Engineer: A leucine on a target helix sits among side chains from two helices of our 94-residue minibinder. The target is an oxidoreductase FAD/NAD(P)-binding domain-containing protein from Gammaproteobacteria.

Target sequence: MATVEVIFSPERALDYRAGQYLILRSPVTDTRFYFSIASAPLPGGQIVIQIGGVEAGAPAYGLVAELRLAHYAHCEGIGGDASLRESDRPLVMIAGGSGYTYARALLMEELRSGRNRSLTLIWGASRSSALYEYEWLHHLAQGVERLTVIPVVLEGEPPPGGHRGNLLEVTYGLGLDFPRSDLYVCGRPEMVRKCRAQMVARWQLDPGHFYSDVQ

Starting binder: MMTEEELMDLIADLFDKGYLDYDSKDDRRKAADMIIEHYELSEEAQEKYKSNFYEVVDDAENPEEVLIVLRPMIKLARKIHNGELDESNIIPLQ

Structure prediction before any mutation:
């Protein structure tokens, strides 16, 4: 398991919106890292990120080791334009791998908003073990009628009610009303670009209802 | 001067030949000391951060991880000790 959760407690709350990312810099390598903030903004200001792919040799491995020594990070700011919009359209979140962290913040913010729109999270990963918060999401959805969580795994046995296959191909077959939905999509750039192109071309989705920081 | 790759080969060989036992915390810490010395961290900084280094080394699953986990920590410790870090834009962990 190579996903690491990091919780920051800034002395002054950072001003951000659900769906934005934190910009960190390693002072050792001078490398910037862009992590979707996995928490919705709350009074008290804790910021949660969940860093995937933290194996020896991966770029973020060094950053995590630095955090363990220093117990602080160098933060260059908050970024991203694909934050949650106010809307009553069905909300469709499509997340590949650690792109889930983006959707997590959107989901938490929408659930506390007082709005009553339908919510669908489709979360794709290589295998069930990589859906590291699916059990929690499953239980959440049992208590939240408007929330549907759909796990998709490329290989192996999916969770009950999940699908085996390509994330986008499974998504296209779900019968969702994409043209009347707001789509929030995060994952590998090639997945996001394919999704954007297909939603516009095949379902005539207005591009203004497709949200992602990937162009 | 020994390269990092040569150091890794030496440490691996010591474990392979039984001069060091990777199931031993003391022996993992001996490997850590070799790595720290390689990067020329001052004795003062070594003493200051020794417990941090040993804590992560104790958790390492194999000899290669000892080097990989320590390298960024030692480099950061050096920068902190030498006053080379700009601390104006930090956010603390919980």
């Amino acid at each position: 398991m190579a996903t690491v959760e990091v919780i920051f407690s800034p002395e002054r709350a950072l001003d951000y919106r659900a769906g934005q990312y934190l910009i960190l810099r390693s002072p050792v390598t001078d490398t910037r890292f862009y992590f979707s903030i996995a928490s919705a903004p709350l009074p008290g200001g804790q910021i949660v990120i969940q860093i995937g792919g933290v194996e020896a040799g991966a770029p973020a491995y060094g950053l995590v080791a630095e955090l363990r020594l220093a117990h602080y990070a160098h933060c260059e700011g908050i970024g991203g334009d694909a934050s949650l919009r106010e809307s009553d359209r069905p909300l469709v979140m499509i997340a590949g791998g650690s792109g889930y962290t983006y959707a997590r913040a959107l989901l938490m913010e929408e659930l506390r908003s007082g709005r009553n729109r339908s919510l669908t999270l489709i979360w794709g990963a290589s295998r069930s073990s990589a859906l590291y918060e699916y059990e929690w999401l499953h239980h959440l959805a049992q208590g939240v009628e408007r929330l549907t969580v759909i796990p998709v795994v490329l290989e192996g046995e999916p969770p009950p009610g999940g699908h085996r296959g390509n994330l986008l191909e499974v998504t296209y077959g779900l019968g969702l009303d994409f043209p009347r939905s707001d789509l929030y999509v995060c994952g590998r750039p090639e997945m996001v670009r394919k999704c954007r192109a297909q939603m516009v071309a095949r379902w005539q989705l207005d591009p203004g209802h497709f949200y992602s920081d990937v162009q | 001067m020994m390269t990092e790759e040569e150091l890794m080969d030496l440490i691996a060989d010591l474990f392979d030949k039984g001069y060091l036992d990777y199931d031993s915390k003391d022996d993992r810490r001996k490997a850590a000391d070799m790595i720290i010395e390689h990067y020329e961290l001052s004795e003062e900084a070594q003493e200051k951060y020794k417990s941090n280094f040993y804590e992560v080394v104790d958790d390492a699953e194999n000899p290669e991880e000892v080097l990989i986990v320590l390298r960024p920590m030692i480099k950061l410790a050096r920068k902190i000790h030498n006053g080379e870090l700009d601390e104006s834009n930090i956010i603390p962990l919980q």

Analyst: That is target Leu69, covered by binder helices 3 and 4. The binder's tail also runs along the target's strands, making backbone hydrogen bonds. All structures and outcomes here are computed, so each verdict describes a predicted interface that no experiment has checked.

Engineer: What happens with Asn89Gly and Pro92Tyr together in that tail?

Analyst: Asn89 makes a backbone hydrogen bond with target Cys75, while Pro92 touches target Ser9 and bonds to its backbone. The pair is predicted to be advantageous and becomes the current lead. Both bonds persist, and Tyr92 rests against target Tyr72, which loses its hydrogen bond to binder Glu87. Aromatic packing or glycine's flexibility could help, but this variant cannot separate them.

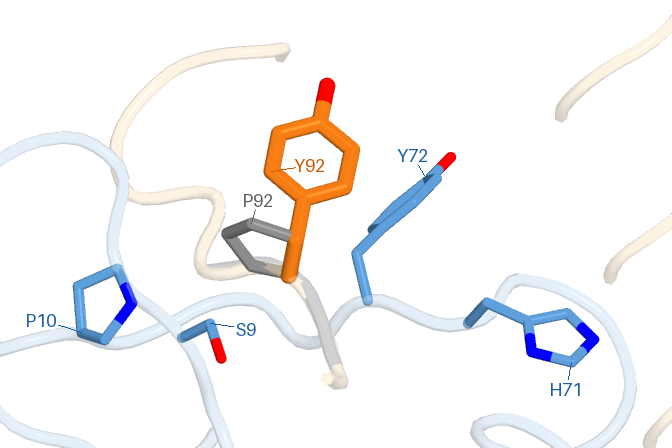
Pro92Tyr near target Ser9, Pro10, His71 and Tyr72, with the old side chain gray, the new one orange and target residues blue. These views use one predicted model apiece and draw its polar contacts as dashes; the text counts only contacts that most of the models share.

Engineer: And Ile68Gln, in helix 4?

Analyst: Ile68 lies against target Ala56 and Tyr61. The mutation is predicted to be advantageous and is carried forward. Glutamine keeps the Ala56 contact and hydrogen-bonds to the backbone of target Gly57, so its amide probably suits this loop.

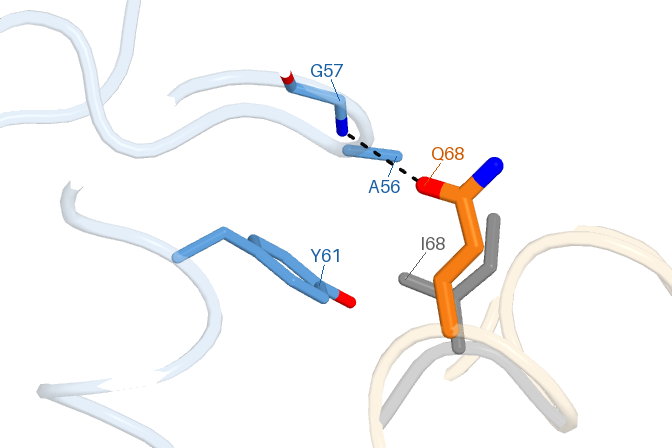
Ile68Gln beside target Ala56, Gly57 and Tyr61.

Engineer: What does Ile91Ser do in the binder's strand?

Analyst: Ile91 contacts target Phe8, Ala73 and Cys75, and pairs with the Ala73 backbone. Serine is predicted to be severely damaging, so isoleucine stays. The packing disappears and the backbone bond moves to Cys75. A small polar side chain probably cannot anchor the strand on this hydrophobic patch.

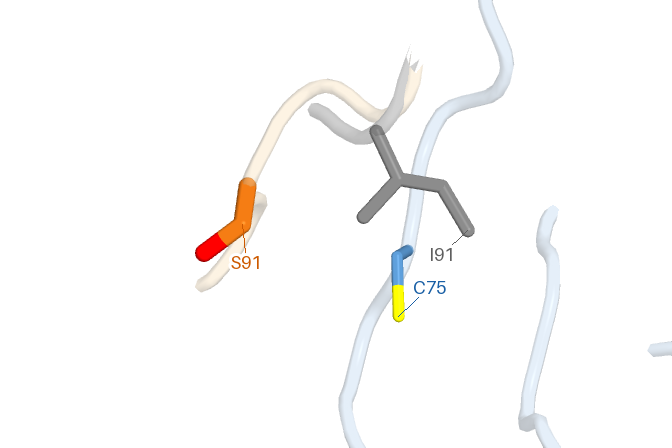
Ile91Ser near target Cys75, with the old binder superimposed on the new pose.

Engineer: Suppose Gly89Asn restores the original loop residue.

Analyst: Gly89 bonds to the backbone of target Cys75. The reversal is predicted to be strongly damaging and is dropped. Asparagine makes the same bond, so the contacts offer no explanation. Glycine matters in this background, perhaps by easing the turn into the strand.

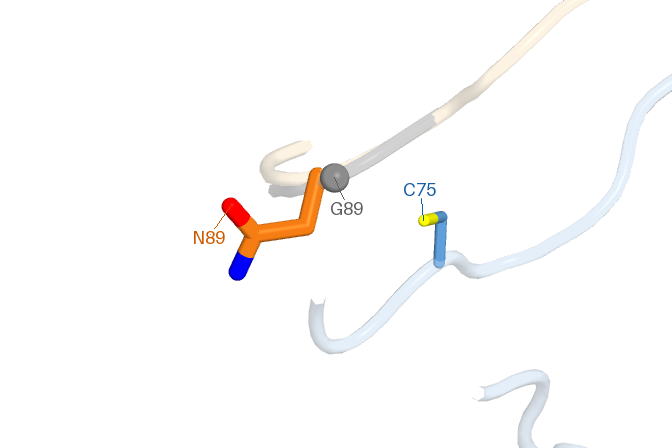
Gly89Asn beside target Cys75.

Engineer: How about Leu76Ile with Lys79Phe in helix 4?

Analyst: Leu76 touches target Val28, Glu66 and Leu69, and Lys79 touches target Pro27. This variant is predicted to be very damaging, and the current lead stands. Ile76 trades Val28 for target Ala70, Phe79 stays on Pro27, and binder Pro72 leaves target Gly62 and Ala65. Branching near the backbone or the added ring may reseat the helix, though neither can be blamed alone.

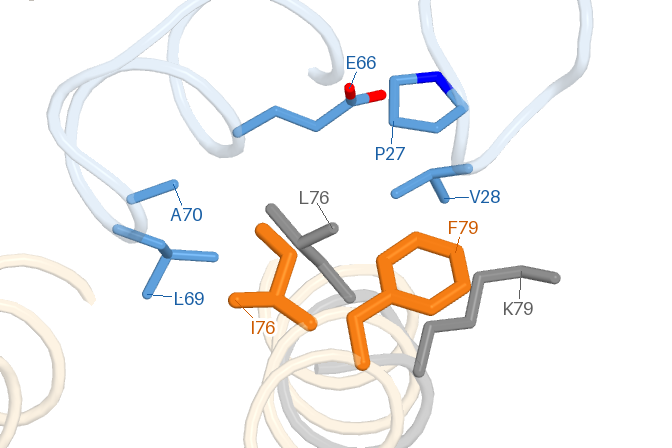
Leu76Ile and Lys79Phe among target Pro27, Val28, Glu66, Leu69 and Ala70.

Engineer: What of Ile90Phe with Tyr92Asn?

Analyst: Both existing strand residues lean on target Tyr72. Replacing them is predicted to be damaging, so neither mutation is kept. Phe90 reaches target Tyr72 and His74, while Asn92 keeps the backbone bond to target Ser9 but leaves Tyr72. Binder Gln68 and Asp86 also lose hydrogen bonds. The new ring may not repay these losses.

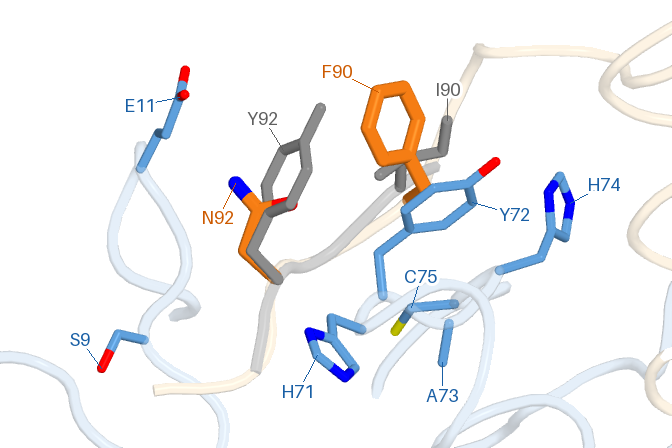
Ile90Phe and Tyr92Asn with target Ser9, Tyr72, His74 and their neighbors.

Engineer: And Leu76His by itself?

Analyst: Leu76 sits between target Val28, Glu66 and Leu69. Histidine is predicted to be severely damaging and is set aside. The binder cannot be placed reliably, so its new contacts are unknown. A polar ring plausibly fits poorly in this largely nonpolar spot.

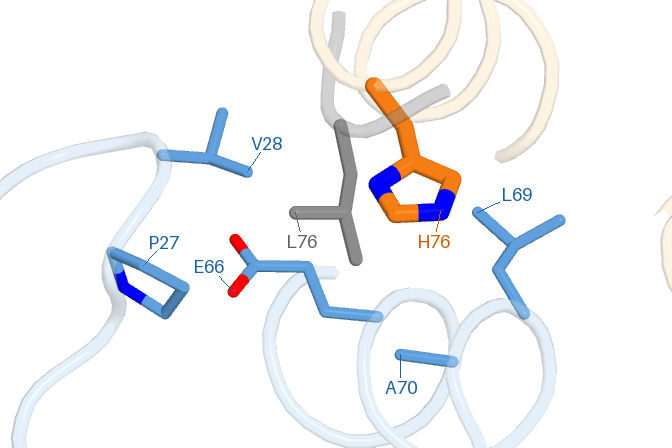
Leu76His with target Pro27, Val28, Glu66, Leu69 and Ala70.

Engineer: Staying in helix 4, what about Met73Val with Lys75Tyr?

Analyst: Met73 contacts target Ala65 and Leu69, and Lys75 contacts target Val28. Together the mutations are predicted to be highly damaging, leaving the current lead unchanged. Val73 retains only Leu69, Tyr75 adds target Pro27, and binder Tyr49 and Pro72 lose contacts on the target helix. Valine may be too small or tyrosine too bulky, but their effects are not separated.

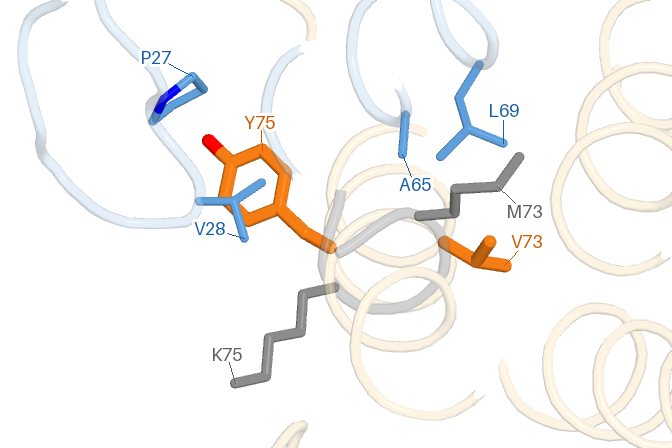
Met73Val and Lys75Tyr near target Pro27, Val28, Ala65 and Leu69.

Engineer: How do Leu85Met and Ser88Asp fare in the loop before the strand?

Analyst: Leu85 rests on target Pro27, and Ser88 only grazes target His74. The pair is predicted to be damaging and is not adopted. Met85 adds target Tyr72, Asp88 remains peripheral, and binder Asp86 gains a salt bridge to target Arg25. Those gains leave the decline unexplained.

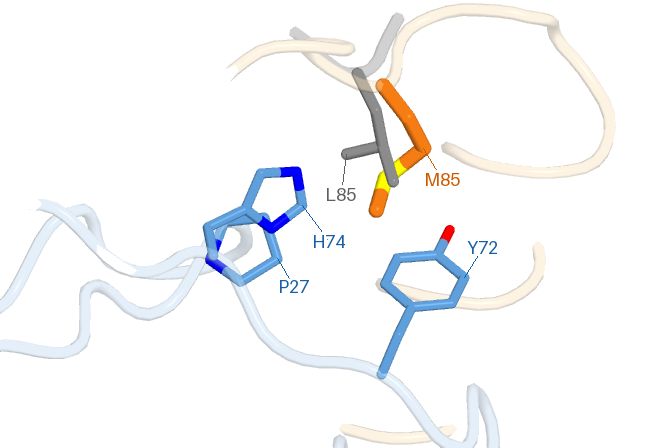
Leu85Met beside target Pro27, Tyr72 and His74.

Engineer: What does Ile90Thr do?

Analyst: Ile90 lies against target Tyr72. Threonine is predicted to be strongly damaging, so isoleucine remains. The contact survives, but a smaller, more polar side chain probably covers the ring less well.

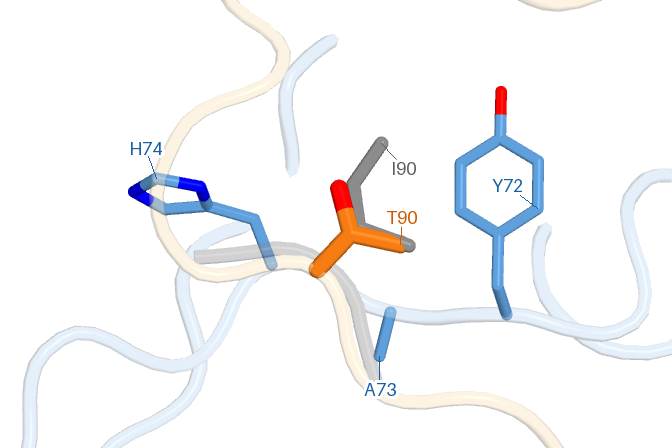
Ile90Thr alongside target Tyr72, Ala73 and His74.

Engineer: And Met73Ile alone?

Analyst: Met73 spans target Ala65 and Leu69. This mutation is predicted to be advantageous and joins the current lead. Ile73 touches only Leu69, while binder Glu65 gains target Ala56 and the binder's Ser88 backbone bonds to target His74. Isoleucine may seat the helix more favorably. Binder Pro72 loses target Gly62 and Ala65 here too, so that loss alone seems not to explain the earlier setbacks.

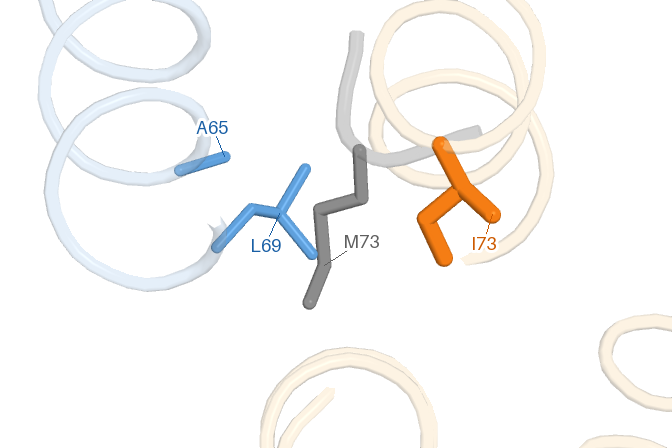
Met73Ile next to target Ala65 and Leu69.

Engineer: What follows from Gln68Val with Pro72Thr?

Analyst: In the current lead, Gln68 touches target Tyr61 and bonds to the backbones of target Gly57 and Ala58, while Pro72 touches target Leu69. The combination is predicted to be advantageous, and both are kept. Val68 retains Tyr61 without the hydrogen bonds, and Thr72 adds target Glu66. Removing proline may relax helix 4, and valine may suit the aromatic surface, but neither earns separate credit.

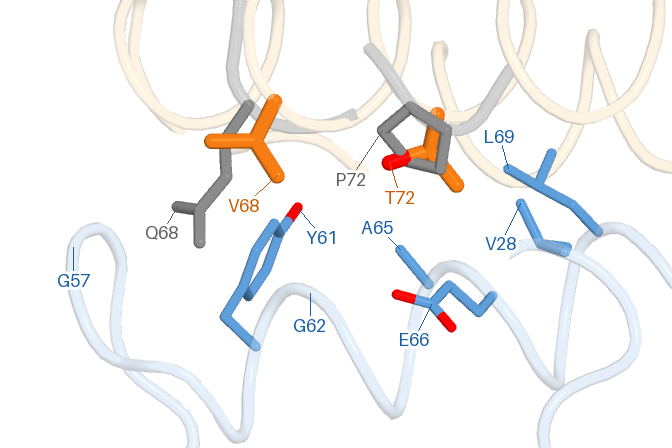
Gln68Val and Pro72Thr with target Gly57, Tyr61, Glu66, Leu69 and nearby residues.

Engineer: Over in helix 3, what about Asp59Trp?

Analyst: Asp59 forms a salt bridge with target Arg68. Tryptophan is predicted to be tolerated, with no clear change, so aspartate stays. The ring spreads over target Val54, Tyr61, Val64, Ala65 and Arg68. That packing may roughly offset the lost charge pair.

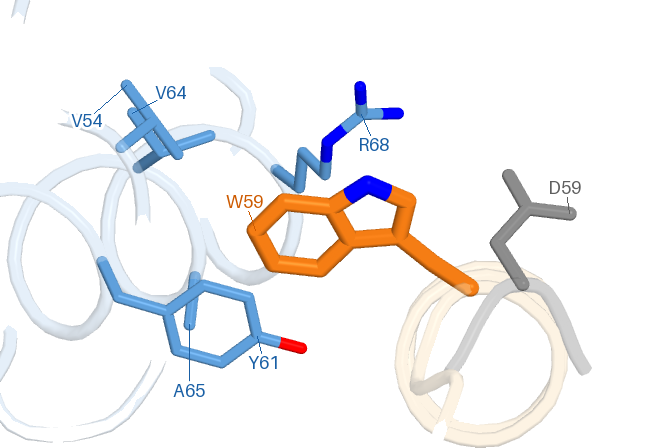
Asp59Trp among target Val54, Tyr61, Val64, Ala65 and Arg68.

Engineer: And the same exchange in the loop, Asp86Trp?

Analyst: Asp86 pairs with the charge of target Arg25 and touches target His74. This variant is predicted to be severely damaging and is discarded. Trp86 loses both contacts, its backbone bonds to target Tyr72, and binder Leu93 comes away from target Phe8, Leu67 and Tyr72. Losing the charge while adding bulk probably displaces the tail.

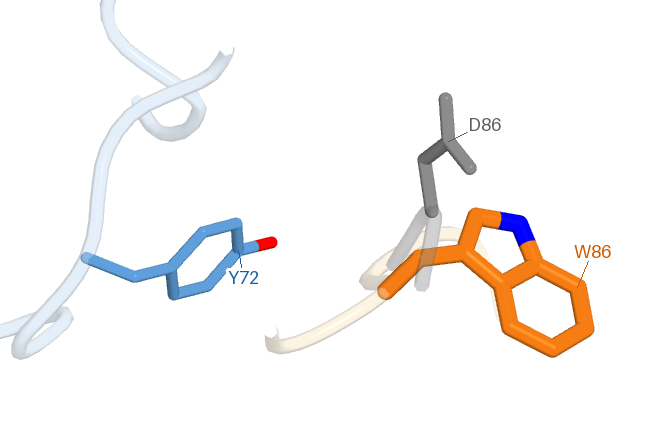
Asp86Trp near target Tyr72, with the old binder overlaid on the new pose.

Engineer: How does Glu65Asn fare in helix 4?

Analyst: Glu65 contacts target Ala56 and Tyr61, hydrogen-bonding to the latter. Asparagine is predicted to be tolerated but does not displace the current lead. It touches both residues without the hydrogen bond, suggesting that bond contributes little.

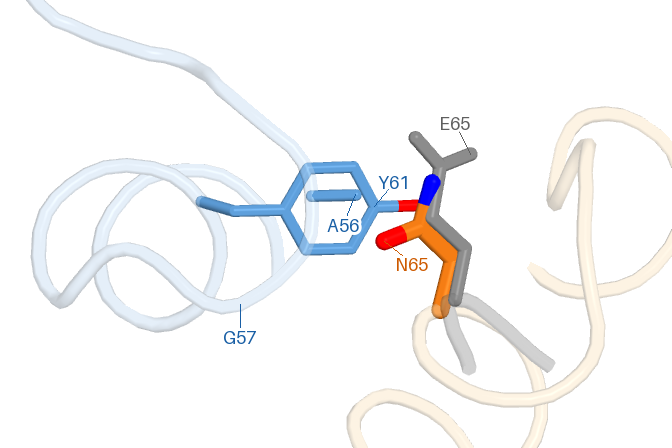
Glu65Asn beside target Ala56, Gly57 and Tyr61.

Engineer: What about Gln94Asn at the binder's C-terminus?

Analyst: Gln94 lies on target Ile7, pairs with its backbone, and hydrogen-bonds to target Ser9 and Gln46. The mutation is predicted to be tolerated and essentially neutral, so glutamine stays. The shorter amide loses only the Gln46 bond, which appears dispensable.

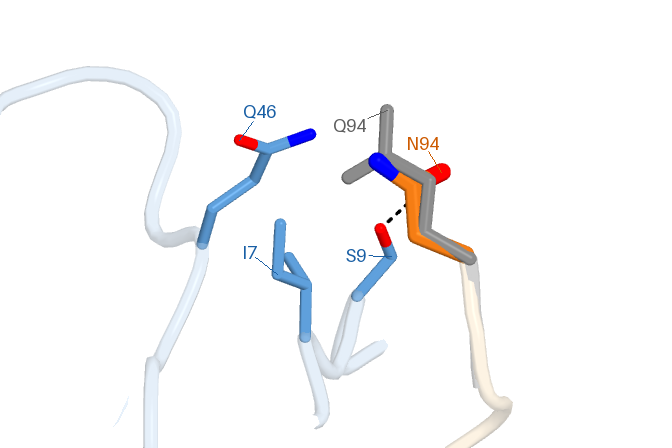
Gln94Asn near target Ile7, Ser9 and Gln46.

Engineer: What if Ile73Met and Gly89Asn come together?

Analyst: Ile73 touches target Leu69, and Gly89 bonds to the backbone of target Cys75. The double reversal is predicted to be tolerated, about level with the current lead, which stands. Met73 and Asn89 keep those contacts. Each was the poorer choice earlier, and the contacts do not explain the difference. Their effects may depend on each other or on the changes at binder positions 68 and 72.

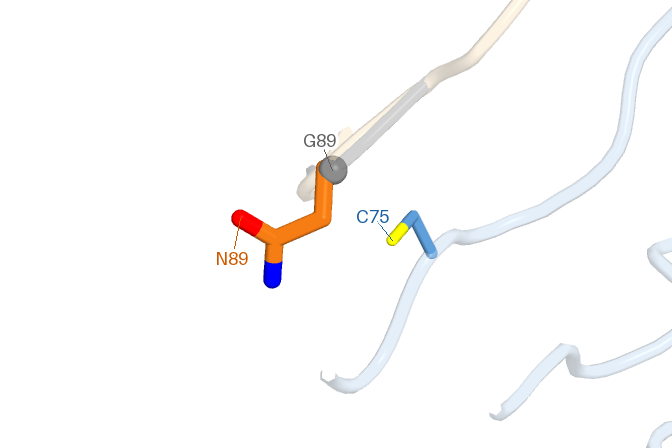
Gly89Asn next to target Cys75.

Engineer: Which design comes out best overall?

Analyst: The one carrying Ile68Val, Pro72Thr, Met73Ile, Asn89Gly and Pro92Tyr. Its interface is modelled with confidence and is predicted to be far better than the starting one.

Final binder: MMTEEELMDLIADLFDKGYLDYDSKDDRRKAADMIIEHYELSEEAQEKYKSNFYEVVDDAENPEEVLVVLRTIIKLARKIHNGELDESGIIYLQ

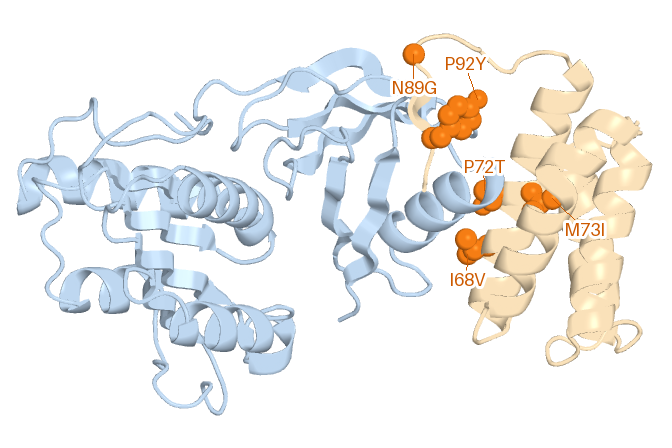
The whole final complex, with the target pale blue, the binder pale orange and side chains that differ from the start as orange spheres.

Engineer: So what does this target want from a binder?

Analyst: The predictions favor a tail that pairs with the target's strands and anchors itself with hydrophobic side chains. Binder Ile91 and Leu93 cover the patch around target Phe8, while binder Ile90 and Tyr92 flank target Tyr72. Binder Asp86 supplies a small acidic partner for target Arg25, and glycine at binder position 89 helps in some backgrounds.

Around target Leu69, they favor aliphatic packing from binder Leu76 and Ile73, though methionine can serve at 73 in context. The binder's Val68 and Thr72 are favored as a pair, facing target Tyr61, Glu66 and Leu69. Binder positions 59, 65 and 94 show some latitude.

They disfavor small polar residues at binder positions 90 and 91, histidine at 76 and tryptophan at 86. Aromatics at 75, 79 and 90 fare poorly too, but appear only alongside other mutations. Extra contacts alone do not ensure a better predicted interface.